# Designing a minibinder against a putative pre-16S rRNA nuclease

The target is a putative pre-16S rRNA nuclease from unclassified Ignavibacteriota.

Target sequence: MSKYKYKRIVCFDYGLKRIGFAVSDELHITVRPHRLFDATSKSLFDDILEELKLQNAGLIVIGQPIRYDGQSSEVLEAIENFREKLSAITKIDVTLYDENFSSKEAMSMMLANGKKKKDRRKKGNLDMTAAAVILRNFINENE

Starting binder: MSEKEKKKLEELKEKFNKTVEEIEDILQEIRDKGKANEEVDDIALFLKSVKKLAKKEENPEKIKIYIKKALAILEFFEKILNQ

Computed backbone of the complex, before any changes:
Amino acid sequence: MSKYKYKRIVCFDYGLKRIGFAVSDELHITVRPHRLFDATSKSLFDDILEELKLQNAGLIVIGQPIRYDGQSSEVLEAIENFREKLSAITKIDVTLYDENFSSKEAMSMMLANGKKKKDRRKKGNLDMTAAAVILRNFINENE
Amino acid sequence: MSEKEKKKLEELKEKFNKTVEEIEDILQEIRDKGKANEEVDDIALFLKSVKKLAKKEENPEKIKIYIKKALAILEFFEKILNQ
């Protein structure tokens, strides 16, 4: 991780409609759910590029669901296409990370961050928090 | 735990506490100069959590990890203060 010192690690939780996005601090100590992207937006990649510059991102993590989790080949193919596009349009390292977590893990992180019960149930917050869980796990495994 | 092991654990905890005090002093200066941001506040909250954990910790290797993280935070906050 020293290669990325003082550059943030960012994480995408890709979905066909919504993409959750989470960021680390520059020391890779904390993670925060940050925003959603509309996966169907015509400006999707322009919006992503702008955000990556704002965050001074040095590493992009993309969550990849484990195949036996019932994920369709459509979603898995879309994730690979997303990875390929990001690699092509950025100079930022991109890696896939095999995720094995549930909505309970996302809920636990939201509780730890002090989010209210109403906010924890909102679909957008769960998607952003899922990206943060993925990023937290990636950082812990690569410490 | 042997007396030697207890003494080493206390020395590590003292080093951690002194490092945290330095961070807290710099953090106050960062805030006084209006240089704090959301990331600084997240790291400060993390540090507060680790401070609680360190009080109860009996494994010196975990305290060494906390010291390493605290030293990294200190370096980073010094960088922010000097920008």
């Amino acid at each position: 991780m020293s290669k990325y010192k003082y550059k943030r690690i960012v994480c995408f939780d890709y979905g066909l409609k919504r993409i959750g996005f989470a960021v680390s601090d520059e020391l890779h100590i904390t993670v925060r759910p940050h925003r959603l992207f509309d996966a169907t937006s015509k400006s999707l990649f322009d919006d992503i590029l702008e955000e990556l510059k704002l965050q001074n991102a040095g590493l992009i993590v993309i969550g990849q669901p484990i195949r036996y989790d019932g994920q369709s080949s459509e979603v898995l193919e879309a994730i690979e296409n997303f990875r390929e596009k990001l690699s092509a349009i950025t100079k930022i390292d991109v890696t896939l990370y095999d995720e094995n977590f549930s909505s309970k893990e996302a809920m636990s992180m939201m509780l730890a961050n002090g989010k209210k019960k109403k906010d924890r149930r909102k679909k957008g917050n769960l998607d952003m928090t899922a990206a943060a869980v993925i990023l937290r796990n990636f950082i812990n495994e690569n410490e | 735990m042997s007396e030697k092991e207890k003494k080493k654990l206390e020395e590590l905890k003292e080093k951690f506490n002194k490092t945290v005090e330095e961070i807290e002093d710099i953090l106050q200066e960062i805030r006084d100069k209006g240089k704090a941001n959301e990331e600084v506040d997240d790291i400060a909250l993390f540090l507060k959590s680790v401070k609680k954990l360190a009080k109860k910790e009996e494994n010196p290797e975990k305290i060494k990890i906390y010291i390493k993280k605290a030293l990294a935070i200190l370096e980073f906050f010094e960088k922010i203060l000097n920008q």

Every structure and binding outcome here comes from prediction rather than measurement.

## Tyrosine in place of Glu75

What happens with tyrosine in place of the binder's Glu75? Predicted affinity is far lower. Glu75, in helix 3, forms a salt bridge with target Lys5. A neutral ring cannot supply that charge pairing, and the candidate has no reliable placement on the target.

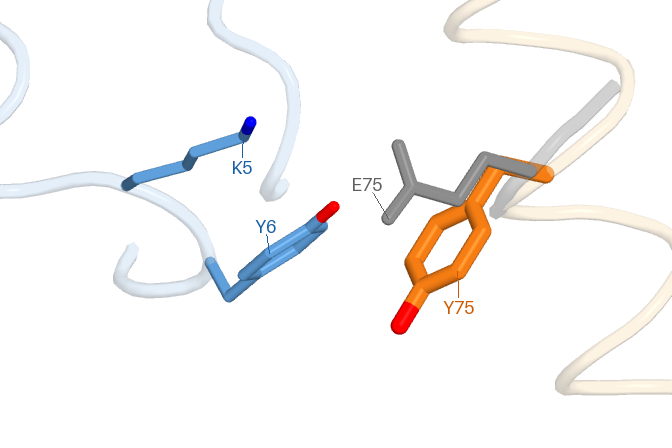
Tyrosine in place of Glu75 near target Lys5 and Tyr6, with the old side chain gray, the new one orange and target residues blue. Dashes in these pictures mark polar contacts in a single prediction; only those that persist from model to model count as bonds in the text.

## Leucine in place of Glu39

How does leucine fare in place of Glu39, in binder helix 2? It is predicted to weaken binding greatly. Glu39 pairs with target Arg8, rests against Asp25 and hydrogen-bonds to the backbone of Glu26, though it lies close to both acids' negative charges. Leucine removes that repulsion along with the polar bonds, and no dependable complex emerges.

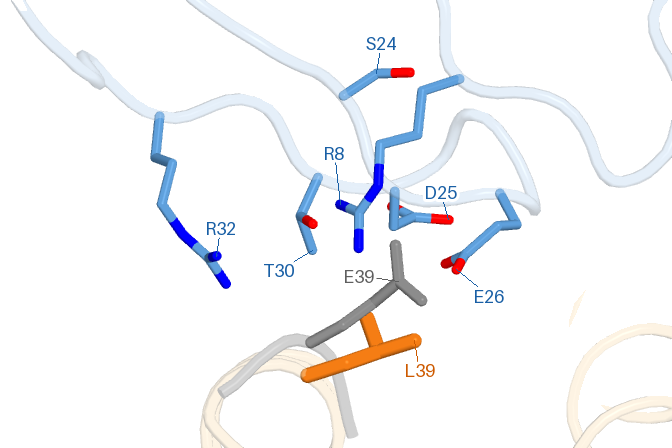
Leucine in place of Glu39, with target Arg8, Asp25 and Glu26 among the residues shown.

## Leucine in place of Glu75

And leucine in place of binder Glu75? This candidate underperforms in silico. The salt bridge to target Lys5 disappears, and leucine finds no lasting contact. Both substitutions here suggest that the negative charge matters.

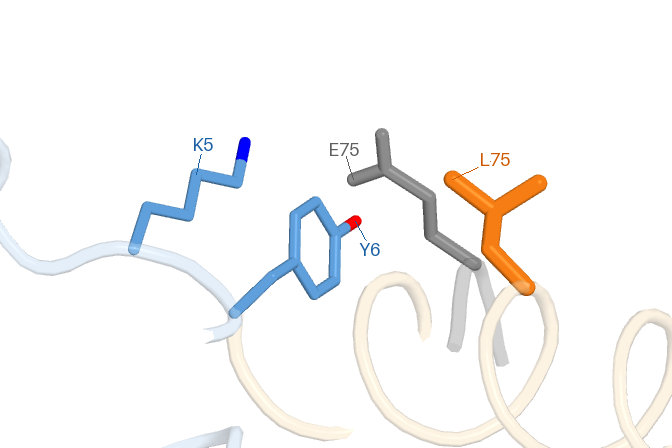
Leucine in place of Glu75, near target Lys5 and Tyr6.

## Leucine in place of Phe76

What does leucine do in place of Phe76, in binder helix 3? The mutation is predicted to be neutral. Phenylalanine lies against target Tyr6, Glu26 and Leu27, whereas leucine meets Asp25 and Leu27. Binder Ile43, Ala72 and Glu75 gain contacts, while Glu39 loses its hydrogen bond and Asp42 leaves target Thr30. The changes may cancel, and the starting design remains the parent sequence.

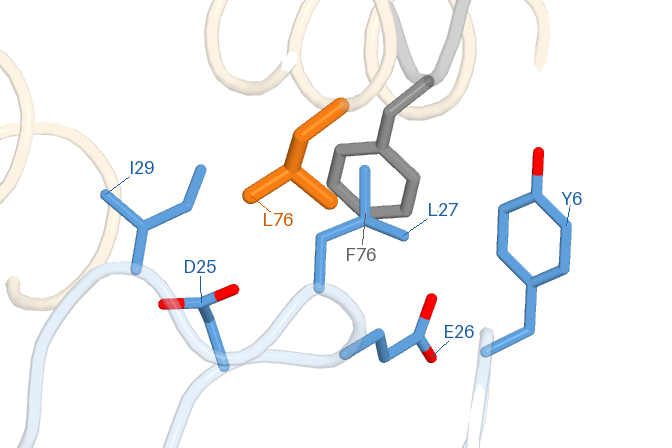
Leucine in place of Phe76, among target Tyr6, Asp25, Glu26, Leu27 and Ile29.

## Tyrosine in place of Asp42

What follows from tyrosine in place of Asp42, in binder helix 2? The modelled interface deteriorates sharply. Aspartate touches target Thr30 and forms a salt bridge with Arg32. With tyrosine the binder's position becomes uncertain, perhaps through lost charge, added bulk or both.

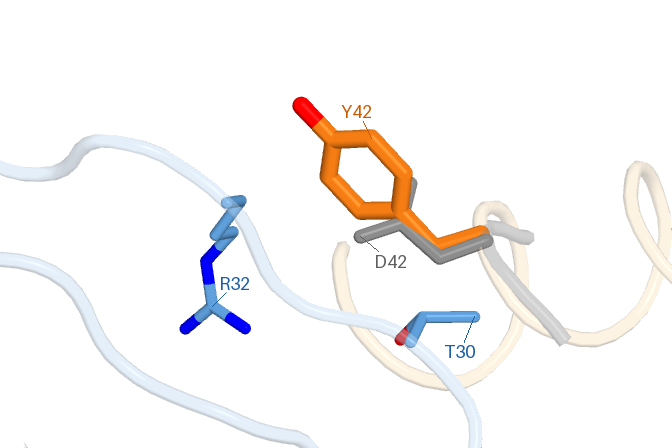
Tyrosine in place of Asp42, beside target Thr30 and Arg32.

## Tyrosine in place of Phe76

How about tyrosine in place of binder Phe76? It is predicted to strengthen binding. The ring retains its contacts with target Tyr6, Glu26 and Leu27 and adds a hydrogen bond to Glu26. Tyrosine differs from phenylalanine only by a hydroxyl, so that bond is the likely source of the gain. This candidate becomes the parent sequence.

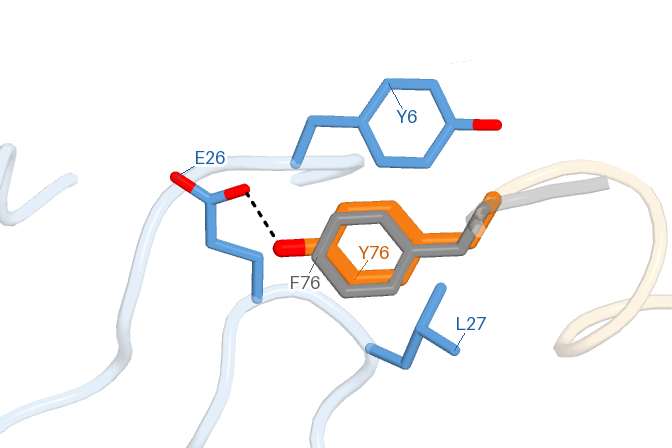
Tyrosine in place of Phe76, beside target Tyr6, Glu26 and Leu27.

## Arginine in place of Lys69

What is the effect of arginine in place of Lys69, in binder helix 3? Predicted affinity is lower. Arginine preserves lysine's salt bridge to target Glu143 and also reaches Ile29, but binder Glu39 loses its hydrogen bond to the backbone of target Glu26. That distant loss may contribute, though the contacts offer no firm explanation.

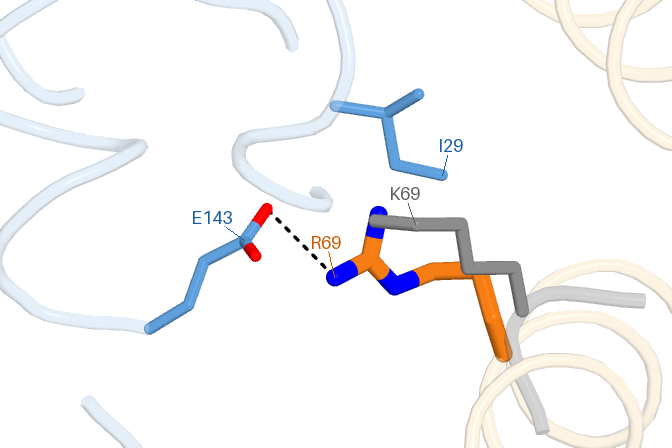
Arginine in place of Lys69, near target Ile29 and Glu143.

## Proline in place of Glu39

What comes of proline in place of binder Glu39? The candidate outperforms the parent sequence in silico. Glutamate's salt bridge, hydrogen bond and repulsion from target Glu26 give way to close contact with Arg8, Asp25 and Glu26. Meanwhile binder Glu38 picks up a salt bridge to Arg8, Ile43 reaches target Leu27, and Phe46 reaches Thr30.

Leucine also removed the charge, so relief of repulsion cannot be the whole story. Proline's compact ring probably lets helix 2 settle more closely while its neighbor takes over the charge pairing. Pro39 is carried forward with Tyr76.

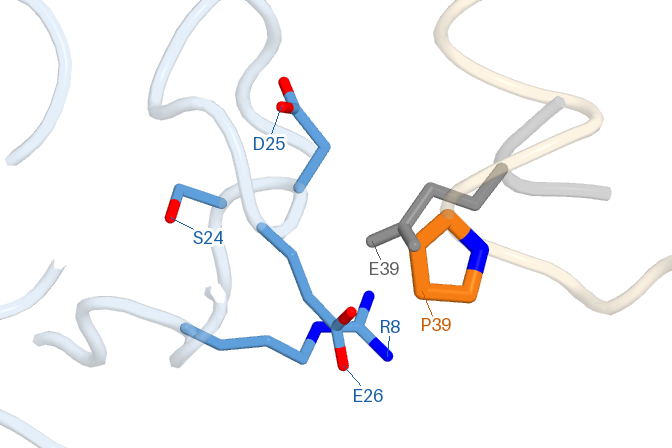
Proline in place of Glu39, beside target Arg8, Ser24, Asp25 and Glu26.

## Arginine in place of Lys68

Does anything change with arginine in place of Lys68, in binder helix 3? Predicted affinity is essentially level. Neither side chain engages the target consistently, and the charge is conserved, which probably explains the indifference. Lys68 stays.

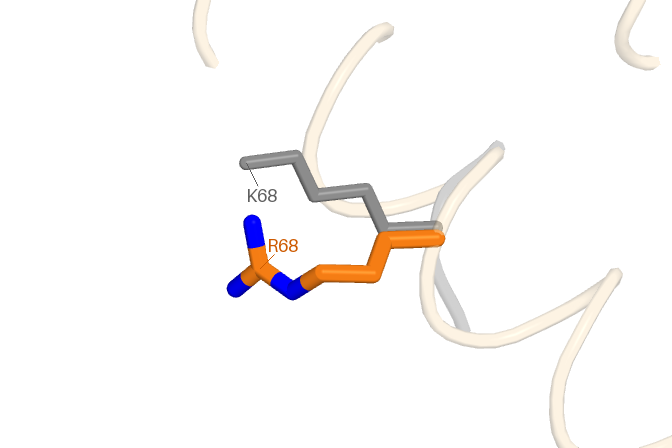
Arginine in place of Lys68, with no target residue near enough to show.

## Tryptophan in place of Phe46

What does tryptophan do in place of Phe46, in binder helix 2? The modelled interface improves. Both rings lie against target Ile29 and Thr30, so new partners do not account for the result. The broader indole may simply cover that patch more fully. Trp46 joins the parent sequence.

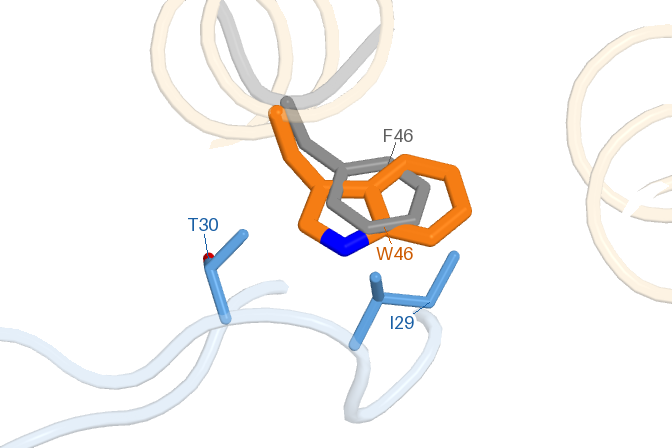
Tryptophan in place of Phe46, against target Ile29 and Thr30.

## Valine in place of Lys79

How does the binder respond to valine in place of Lys79, in helix 3? The mutation is predicted to be strongly deleterious. Lysine lies against target Tyr6, which valine only grazes, and binder Pro39 also loses contact with target Asp25. Lysine's long hydrocarbon stem seems to provide a reach that short, branched valine lacks.

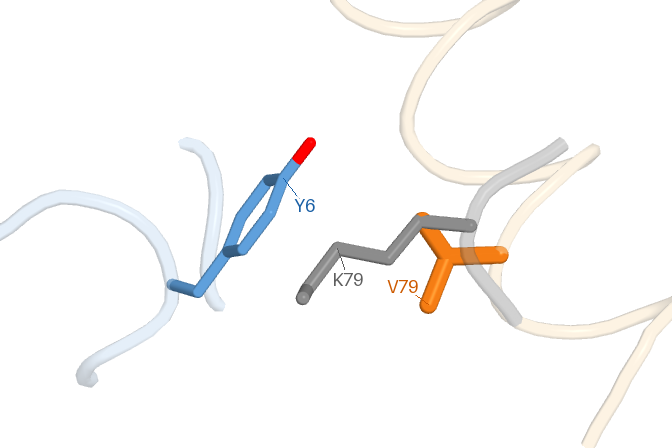
Valine in place of Lys79, near target Tyr6.

## Arginine in place of Lys69, alongside Pro39 and Trp46

What does arginine in place of binder Lys69 do in the present parent sequence? This time it is predicted to be neutral. Either residue forms the salt bridge to target Glu143, and Lys69 is retained. The Glu39 hydrogen bond lost earlier no longer exists to be disturbed, which may explain the difference. A mutation's effect can depend on its background.

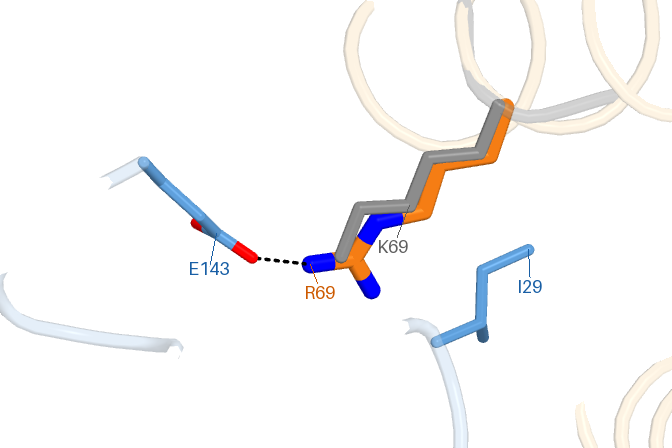
Arginine in place of Lys69, with target Ile29 and Glu143.

## Threonine in place of Glu38

What about threonine in place of Glu38, in binder helix 2? Predicted affinity is much lower. Glutamate forms salt bridges with both Arg8 and Arg32 of the target. Threonine still touches Arg32 but, being uncharged, makes neither bridge. With proline at binder position 39, this probably leaves Arg8 without an acidic partner.

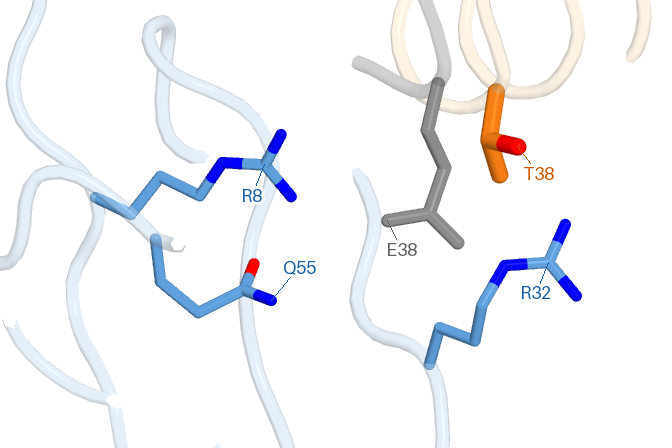
Threonine in place of Glu38, near target Arg8, Arg32 and Gln55.

## Leucine in place of Ala72

How does leucine compare in place of Ala72, in binder helix 3? The modelled interface is about as good as before. Alanine brushes target Leu27, and leucine makes only glancing contact with Leu27 and Lys5. The extra bulk apparently buries little surface, and Ala72 stays.

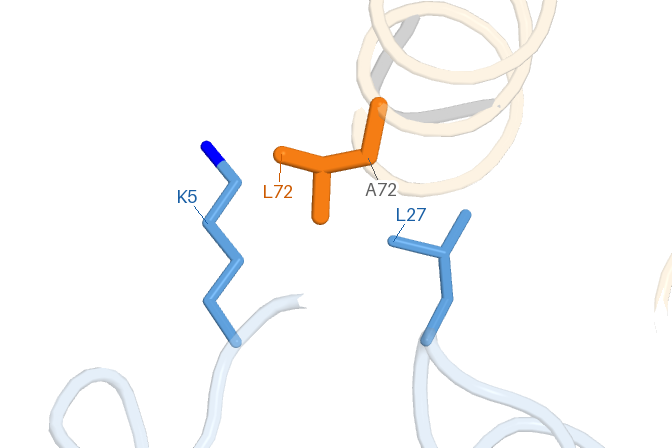
Leucine in place of Ala72, near target Lys5 and Leu27.

## Arginine in place of Pro39

What happens with arginine in place of binder Pro39? It underperforms badly in silico. Proline nestles against target Arg8 and Asp25, whereas the arginine candidate has no well-defined binding position. Although acids lie nearby, a long cation may crowd the site or repel Arg8. Leucine's result also fits a preference for something compact.

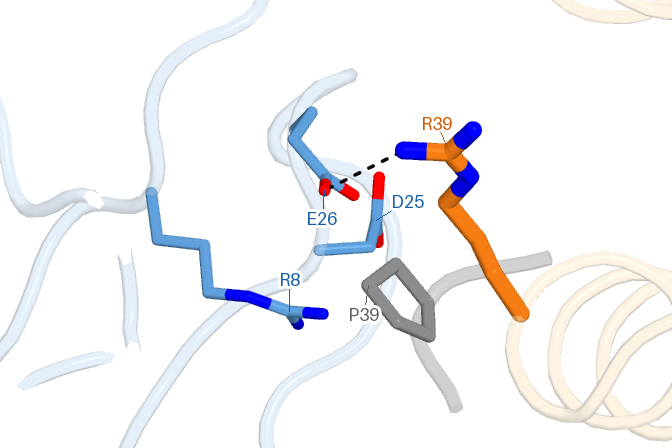
Arginine in place of Pro39, near target Arg8, Asp25 and Glu26.

## Valine in place of Ile43

And valine in place of Ile43, in binder helix 2? It is predicted to weaken binding severely. Isoleucine fits against target Asp25 and Leu27, and with valine the complex can no longer be modelled with confidence. Removing just one carbon may leave a gap where close fit matters.

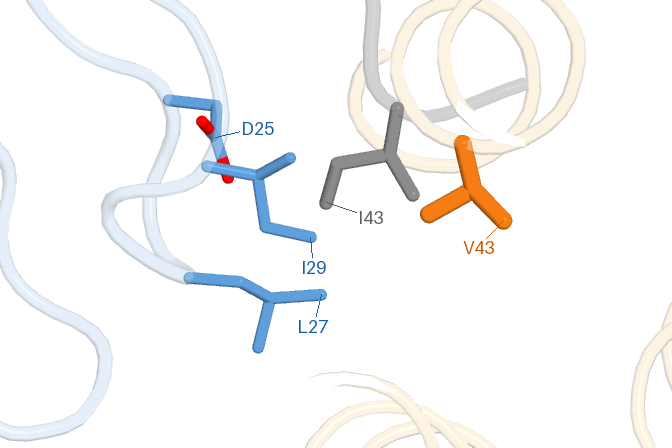
Valine in place of Ile43, near target Asp25, Leu27 and Ile29.

## The resulting design

The best design carries proline in place of Glu39, tryptophan in place of Phe46 and tyrosine in place of Phe76. It far outperforms the starting binder in silico, and its interface is predicted with confidence.

Final binder: MSEKEKKKLEELKEKFNKTVEEIEDILQEIRDKGKANEPVDDIALWLKSVKKLAKKEENPEKIKIYIKKALAILEYFEKILNQ

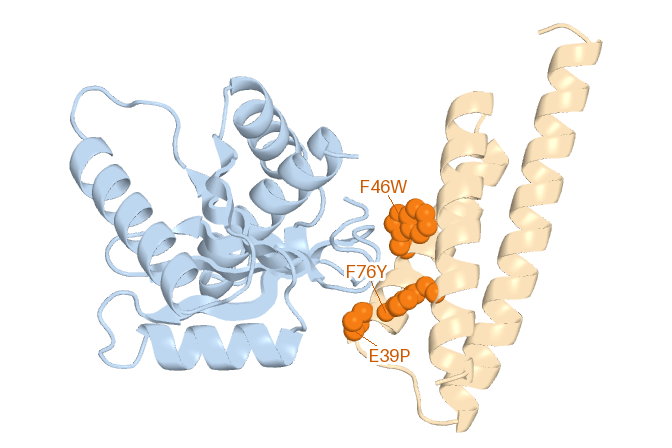
The final complex, with the target pale blue, the binder pale orange and the changed side chains as orange spheres.

## What this target wants from a binder

The predictions favor close packing around the target's Asp25 to Thr30 stretch. On binder helix 2, that means compact proline at 39, isoleucine at 43 and a broad tryptophan ring at 46. On helix 3, Tyr76 combines ring contacts with a hydrogen bond to target Glu26, and long Lys79 reaches Tyr6. Binder Ile73 meets target Leu27 and Ile29, though it was never varied.

Around this center, the predictions favor complementary charges: binder Glu38 for target Arg8 and Arg32, Asp42 for Arg32, Glu75 for Lys5, and Lys69 for Glu143. They disfavor neutral replacements for those three binder acids, leucine or arginine at 39, and shortening 43 or 79 to valine. Arginine at binder position 68 or 69 and leucine at 72 bring no predicted gain.